The starting design is a 92-residue helical minibinder aimed at a DUF6673 domain-containing protein from Ruthenibacterium.

Target: MATIKVLDTELELDLLDADELEKVDAALQAVEGDAQQDPALSQADNMRKQVGAVRKAFDTIFGEGTGLRVMGEKNHLGVALTAFAQLTDAVQTQRAEFERSISSIKAKYSPNRAQRRAAAKK

Starting binder: SKEEKEKKLKKLLEKQLKELRKKEKKEELKEVVEEYKEKFEKILGEDGSPYAKEIADAAFGPVLKRIEQGASPKEIEDRVEQAGSIILIFPP

Folding the sequences together gives this model.
């Protein structure tokens, strides 16, 4: 719903939009596979792979070129880790806010209240 | 080895979560997270890796911020578990 900040870049993220939520869930899950070290690769190539996995997640969520805009062109693992941690923090923050909002609505219009009203009419 | 480091990190995360579940006050939550962040940093740096502090800071910095902001113990537990996932995925 709001602007999030990753490194020096502001991005728009609204997890109340189901299409955005679906993209975020898919992208974050994909990092686990995409960042997996390959023993056939050098340490440097594995670092490039892990940085690339994070760039790809940003591109998936926010559109092509976003990972480059956020993280720059260097294959710097520290930058990628910071960017990824900030992204996951922002996602968790929106999820916590959404859950809190839903809990407030549920307390006001609980299923037990609706069930009692339906039963009373019958 | 990478396998041994991963086992140490998983065991430490389990221990951190166990300790965290015993706490409810902000200062107690902060103490557990800070104590274990140092332990994670030590394990990550055992082989001379220059990224141990950066990984630990990236993983646990947001958790400490949420503690200061008054987040519930349940939210902090969930965030510590997520921080552990970052630590387990990305060690080079």
């Amino acid at each position: 719903m709001a602007t999030i900040k990753v490194l020096d870049t502001e991005l728009e993220l609204d997890l109340l939009d189901a299409d955005e939520l679906e993209k975020v869930d898919a992208a974050l899950q994909a990092v686990e596979g995409d960042a997996q070290q390959d023993p056939a690769l050098s340490q440097a190539d594995n670092m490039r792979k892990q940085v690339g996995a994070v760039r790809k997640a940003f591109d998936t969520i926010f559109g092509e070129g976003t990972g480059l805009r956020v993280m720059g062109e260097k294959n710097h693992l520290g930058v990628a880790l910071t960017a990824f941690a900030q992204l996951t923090d922002a996602v968790q923050t929106q999820r916590a806010e959404f859950e809190r909002s839903i809990s407030s609505i549920k307390a006001k219009y609980s299923p037990n209240r609706a069930q009692r009203r339906a039963a009373a009419k019958k | 080895s990478k396998e041994e480091k991963e086992k140490k990190l998983k065991k430490l995360l389990e221990k951190q979560l166990k300790e965290l579940r015993k706490k409810e006050k902000k200062e107690e939550l902060k103490e557990v997270v800070e104590e274990y962040k140092e332990k994670f940093e030590k394990i990550l740096g055992e082989d001379g890796s220059p990224y141990a502090k950066e990984i630990a800071d990236a993983a646990f910095g947001p958790v400490l911020k949420r503690i200061e902001q008054g987040a519930s113990p349940k939210e902090i537990e969930d965030r510590v578990e997520q921080a552990g996932s970052i630590i387990l995925i990305f060690p080079p």

Every structure here, and every change in binding, comes from computational prediction rather than measurement.

The binder meets a mostly helical surface with its third and fourth helices. On helix 4, F90 sits in a largely hydrophobic pocket formed by the target's V31, A35, Q50, V54, L81 and F84. Nearby, binder I86 rests against target F84 and A85, and binder I89 against target E32. The same helix reaches a more polar patch, where its R79 forms a salt bridge with target D89 and a hydrogen bond to T93, and its Q82 lies against Q92. Helix 3 sets E54, I55 and P62 against the target's G78, L81 and D89, respectively, while the binder's loop residue Y51 covers target M47.

## Design 1: Q16F

Q16F is predicted to improve binding. This helix 1 position makes no lasting contact with the target as either glutamine or phenylalanine, so any effect is presumably indirect. Elsewhere, binder E75 now touches target A96 and forms a salt bridge with R100, though the contacts do not reveal why. The swap is kept.

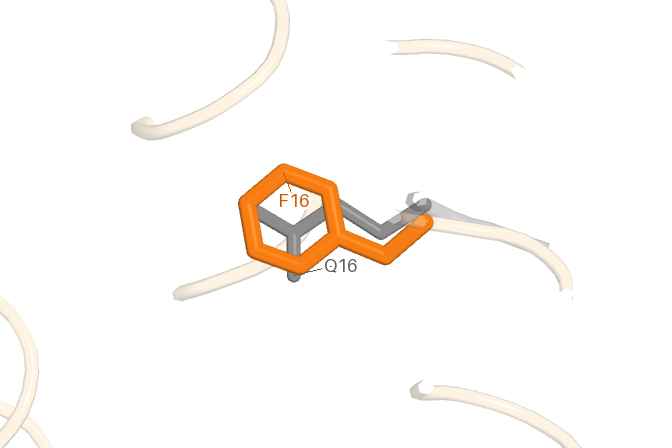
Q16F, with the old side chain gray and the new one orange; target residues, blue in these close-ups, are too distant to appear here. Dashes in these pictures mark polar contacts in a single prediction; a bond that most other predictions lack is treated as absent in the text.

## Design 2: R79I/Q82G

With R79I/Q82G, predicted binding is weaker than for the best design so far. On helix 4, R79 engaged the target's D89, Q92 and T93, and Q82 leaned on its T88. The new complex cannot be placed reliably. Isoleucine offers no charge or side-chain hydrogen bonds, and glycine removes a side chain and tends to loosen helices, so either could be responsible. Both are dropped.

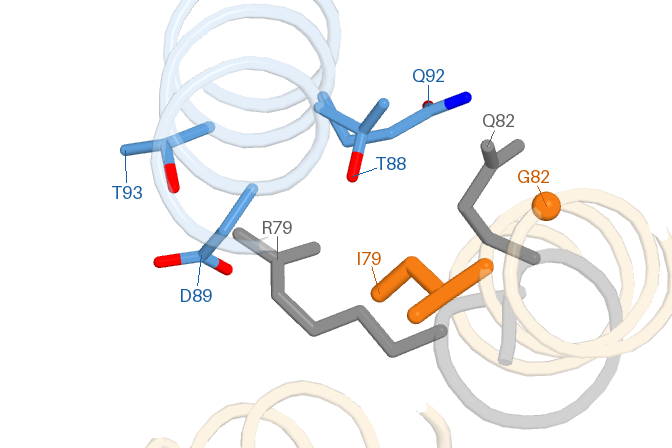
R79I/Q82G beside target T88, D89, Q92 and T93.

## Design 3: I89R

I89R brings a predicted loss and is discarded. The helix 4 isoleucine lay against target E32, so arginine might seem to offer a salt bridge, but no dependable binding arrangement emerges. This spot beside the hydrophobic pocket may suit a compact nonpolar group better than a long, charged one.

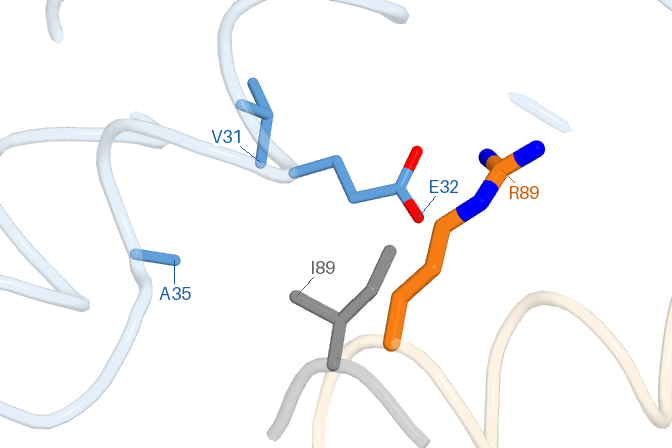
I89R with target V31, E32 and A35.

## Design 4: E75Y

E75Y is predicted to impair binding. Early in helix 4, the glutamate touched target A96 and paired with R100; with tyrosine, the binder's placement becomes uncertain. The swap both removes a charge and adds a bulky ring, and this design alone cannot separate the two. E75 stays.

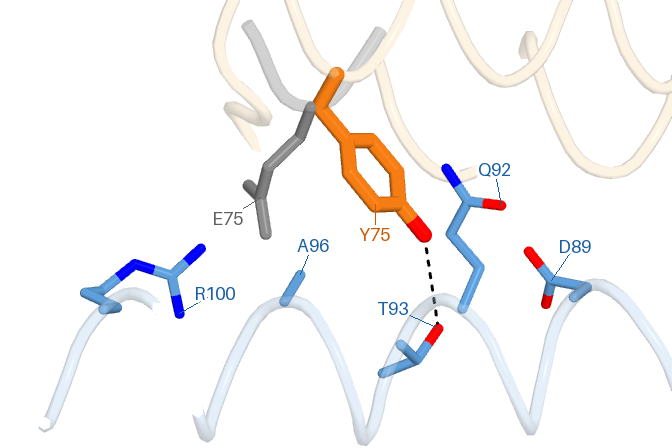
E75Y near target D89, Q92, T93, A96 and R100.

## Design 5: P62R

Predicted binding is weaker with P62R. The helix 3 proline sat against target D89, and the arginine version yields no trustworthy complex, despite the opposite charge on offer. A long side chain may crowd this spot, or proline may help shape the helix. It remains in place.

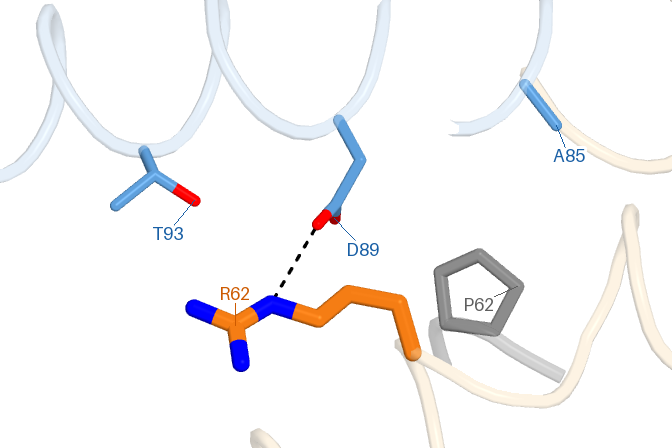
P62R facing target A85, D89 and T93.

## Design 6: I86L/F90Y

I86L/F90Y produces a large predicted loss, and neither swap is kept. Binder I86 touched target F84 and A85, while F90 filled the neighboring pocket; afterward, the prediction cannot settle how the chains meet. Moving a branch and adding a hydroxyl look conservative, but either could disturb a close fit.

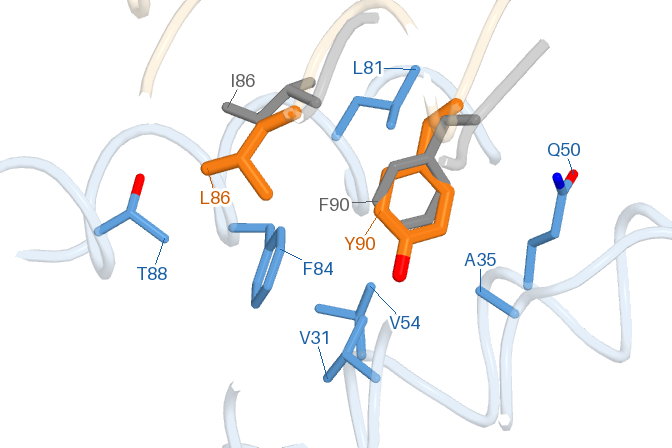
I86L/F90Y among target V31, A35, Q50, V54, L81, F84 and T88.

## Design 7: E75N

E75N leaves predicted binding about the same. Asparagine loses the salt bridge to target R100 and only grazes A96. That bridge therefore seems dispensable, and the earlier trouble with tyrosine more likely reflects its bulky ring than the missing charge. The best design so far retains E75.

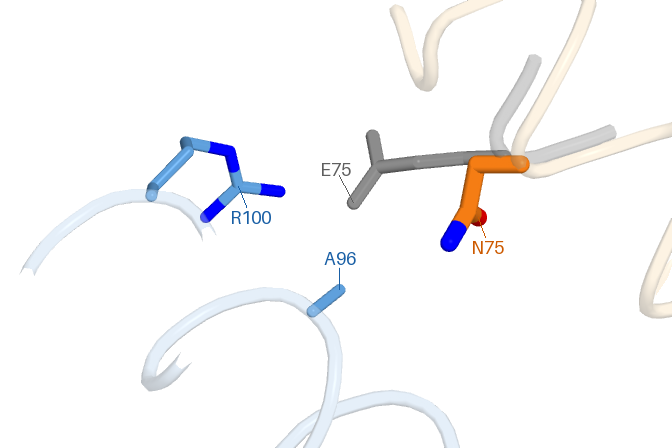
E75N next to target A96 and R100.

## Design 8: A58W/F90V

For A58W/F90V, predicted binding is much weaker. A58 on helix 3 and F90 on helix 4 both touched target L81, and the altered binder has no reliable placement. Tryptophan may be too large for the alanine's space, and valine too small for the pocket, but the blame cannot be divided. Both are set aside.

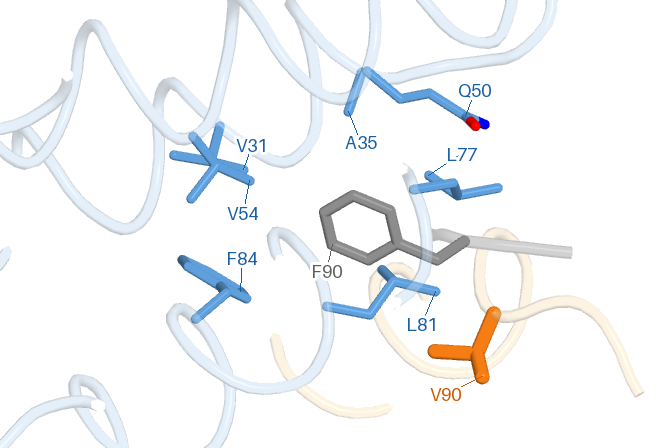
F90V with target V31, A35, Q50, V54, L77, L81 and F84.

## Design 9: F90Y

F90Y alone is predicted to impair binding severely. The phenylalanine's fit among target V31, A35, Q50, V54, L81 and F84 gives way to an uncertain complex. The pocket probably lacks room or a hydrogen-bonding partner for the added hydroxyl. This swap is enough to account for the result of design 6, leaving the effect of I86L unknown. F90 is retained.

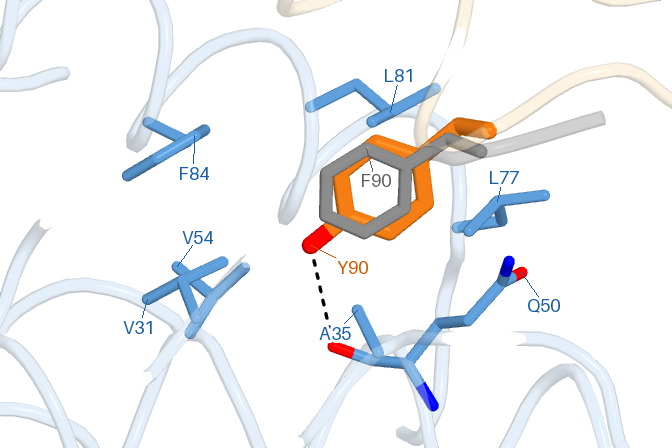
F90Y amid target V31, A35, Q50, V54, L77, L81 and F84.

## Design 10: P91G

P91G gives a large predicted gain. At the end of helix 4, the proline's backbone made a hydrogen bond to target Q37, which glycine merely brushes. However, the backbone of binder F90 now bonds to target Q50, and the binder's loop residue P50 meets target Q43, while E75 leaves target A96. A more flexible neighbor may let F90 settle more favorably. P91G joins Q16F in the best design so far.

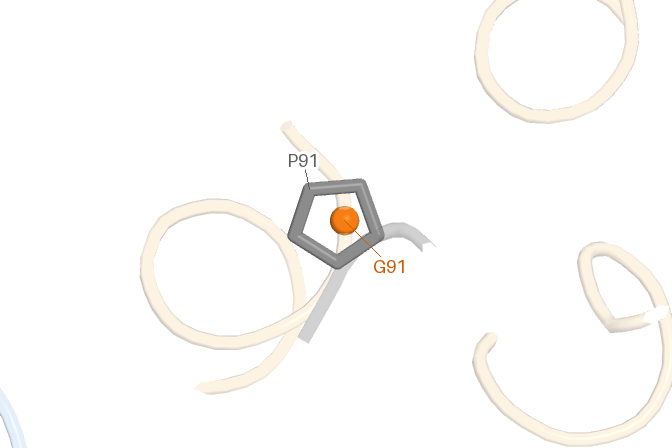
P91G, with no target residue near enough to be drawn.

## Design 11: Q82M/S85K

Predicted binding is stronger with Q82M/S85K, both on helix 4. Q82 touched target T88 and Q92 and donated a hydrogen bond to the T88 backbone; methionine keeps only the packing against T88. Position 85 has no persistent target contact before or after.

New polar links appear nearby: binder K65 pairs with target D89, binder R79 bonds to the D89 backbone, and the backbone of binder D78 bonds to target Q92. A small repositioning could explain these, but neither swap can take the credit alone. Both are carried forward.

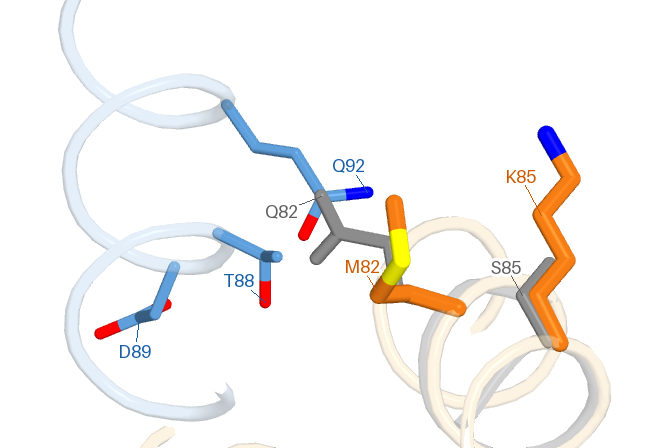
Q82M/S85K alongside target T88, D89 and Q92.

## Design 12: R66A

R66A has little effect on predicted binding. The helix 3 arginine formed a salt bridge with target D89 and a hydrogen bond to T93, and alanine makes neither. Binder K65 and R79 already serve this patch, which may make R66 redundant. The swap is not adopted.

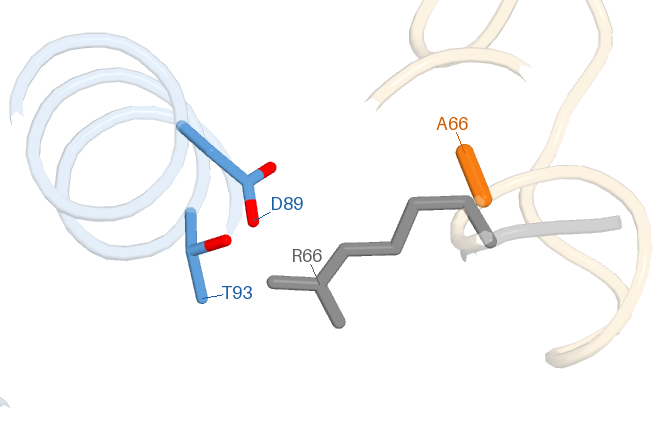
R66A opposite target D89 and T93.

## Design 13: R79H

R79H causes a large predicted loss. Histidine still touches target D89 and Q92, but lacks the arginine's salt bridge to D89 and its hydrogen bonds to the D89 backbone and T93. The binder also loses its P50, I55 and K65 contacts with target Q43, L81 and D89, respectively. New links, including those from binder K2 and P92 to target Q37, do not compensate. Shorter and usually uncharged, histidine probably cannot anchor this patch, so R79 stays.

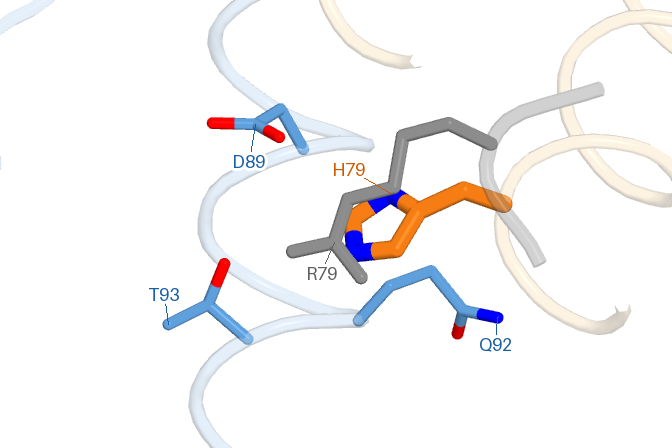
R79H with target D89, Q92 and T93.

## Design 14: P50N/R79H

P50N/R79H makes predicted binding far weaker. In the binder's loop, asparagine scarcely reaches target Q43, where proline had rested. H79 manages a hydrogen bond to target D89 but no salt bridge, and binder I55, P62 and K65 lose contacts with target L81, A85 and D89, respectively. Since R79H alone gives a large predicted loss, little can be concluded about P50N except that it offers no rescue. Neither is kept.

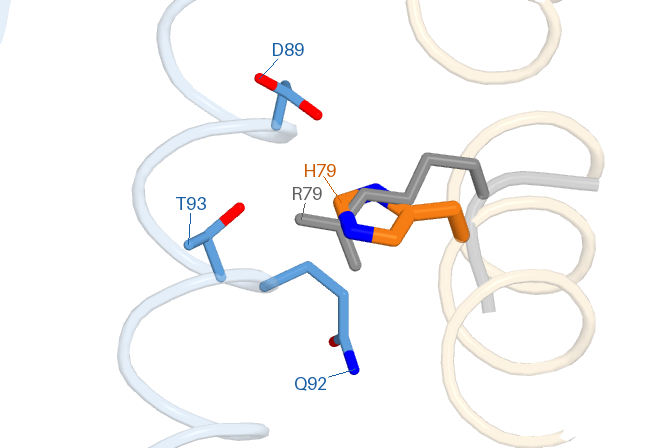
R79H beside target D89, Q92 and T93.

## Design 15: D78Q

D78Q is predicted to impair binding. This helix 4 position keeps its backbone hydrogen bond to target Q92, and binder M82 gains contact with Q92 too. Yet the K65 salt bridge to target D89 disappears, as does the bond from R79 to that residue's backbone. The aspartate may indirectly help orient the binder's positive side chains, and it is retained.

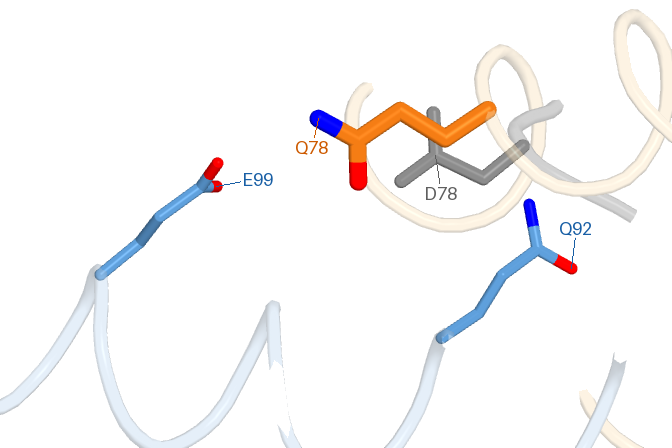
D78Q near target Q92 and E99.

## Design 16: K2R

Predicted binding is essentially unchanged by K2R. At the start of helix 1, lysine's hydrogen bond to target Q36 becomes a simple packing contact, while binder M82 picks up target Q92. This peripheral position seems to accept either long, positive side chain. K2 stays.

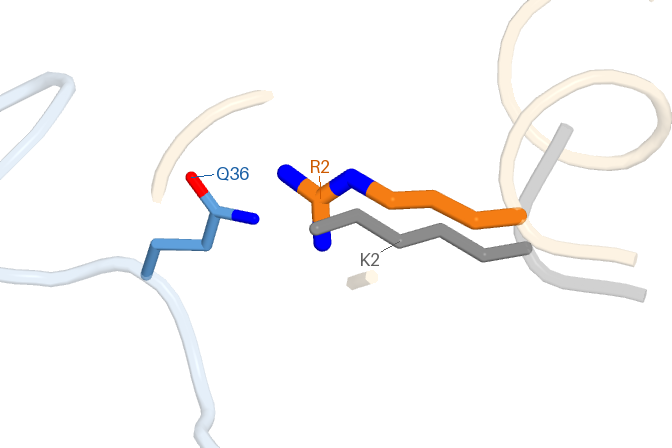
K2R next to target Q36.

## The final design and the target's preferences

The best overall is design 11, carrying Q16F/Q82M/S85K/P91G. Its modelled interface is confident, and its predicted binding is much stronger than that of the starting design.

Final binder: SKEEKEKKLKKLLEKFLKELRKKEKKEELKEVVEEYKEKFEKILGEDGSPYAKEIADAAFGPVLKRIEQGASPKEIEDRVEMAGKIILIFGP

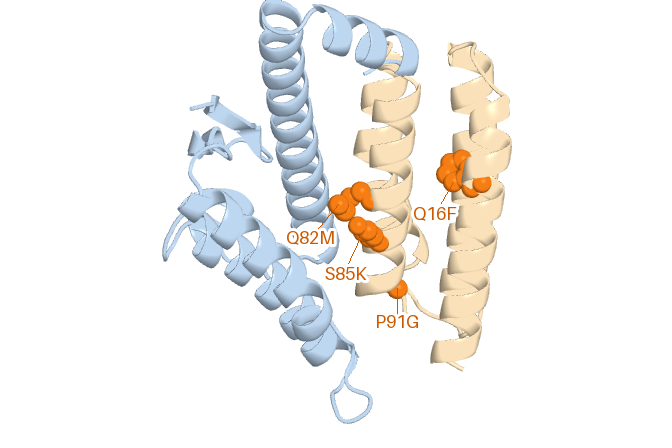
The final complex, with the target pale blue, the binder pale orange and side chains that differ from the start shown as orange spheres.

The predictions favor a binder with two anchors on helix 4. One is phenylalanine at position 90, seated in the target's hydrophobic pocket, flanked by I86 and I89 and followed by a flexible glycine. The other is arginine at position 79, whose reach and charge suit target D89 and T93, with K65 and D78 nearby. Compact side chains at binder positions 55, 58 and 62 complete the fit along target L81, A85 and D89. F16 is favored despite lying away from the interface, and M82 and K85 are favored as a pair.

The predictions argue against tyrosine at binder positions 75 or 90, histidine at 79, glutamine at 78, and arginine at 62 or 89, even with an acidic target residue close by. Binder positions 2 and 66 appear more forgiving, and 75 accepts a small neutral residue, so not every modelled salt bridge needs preserving.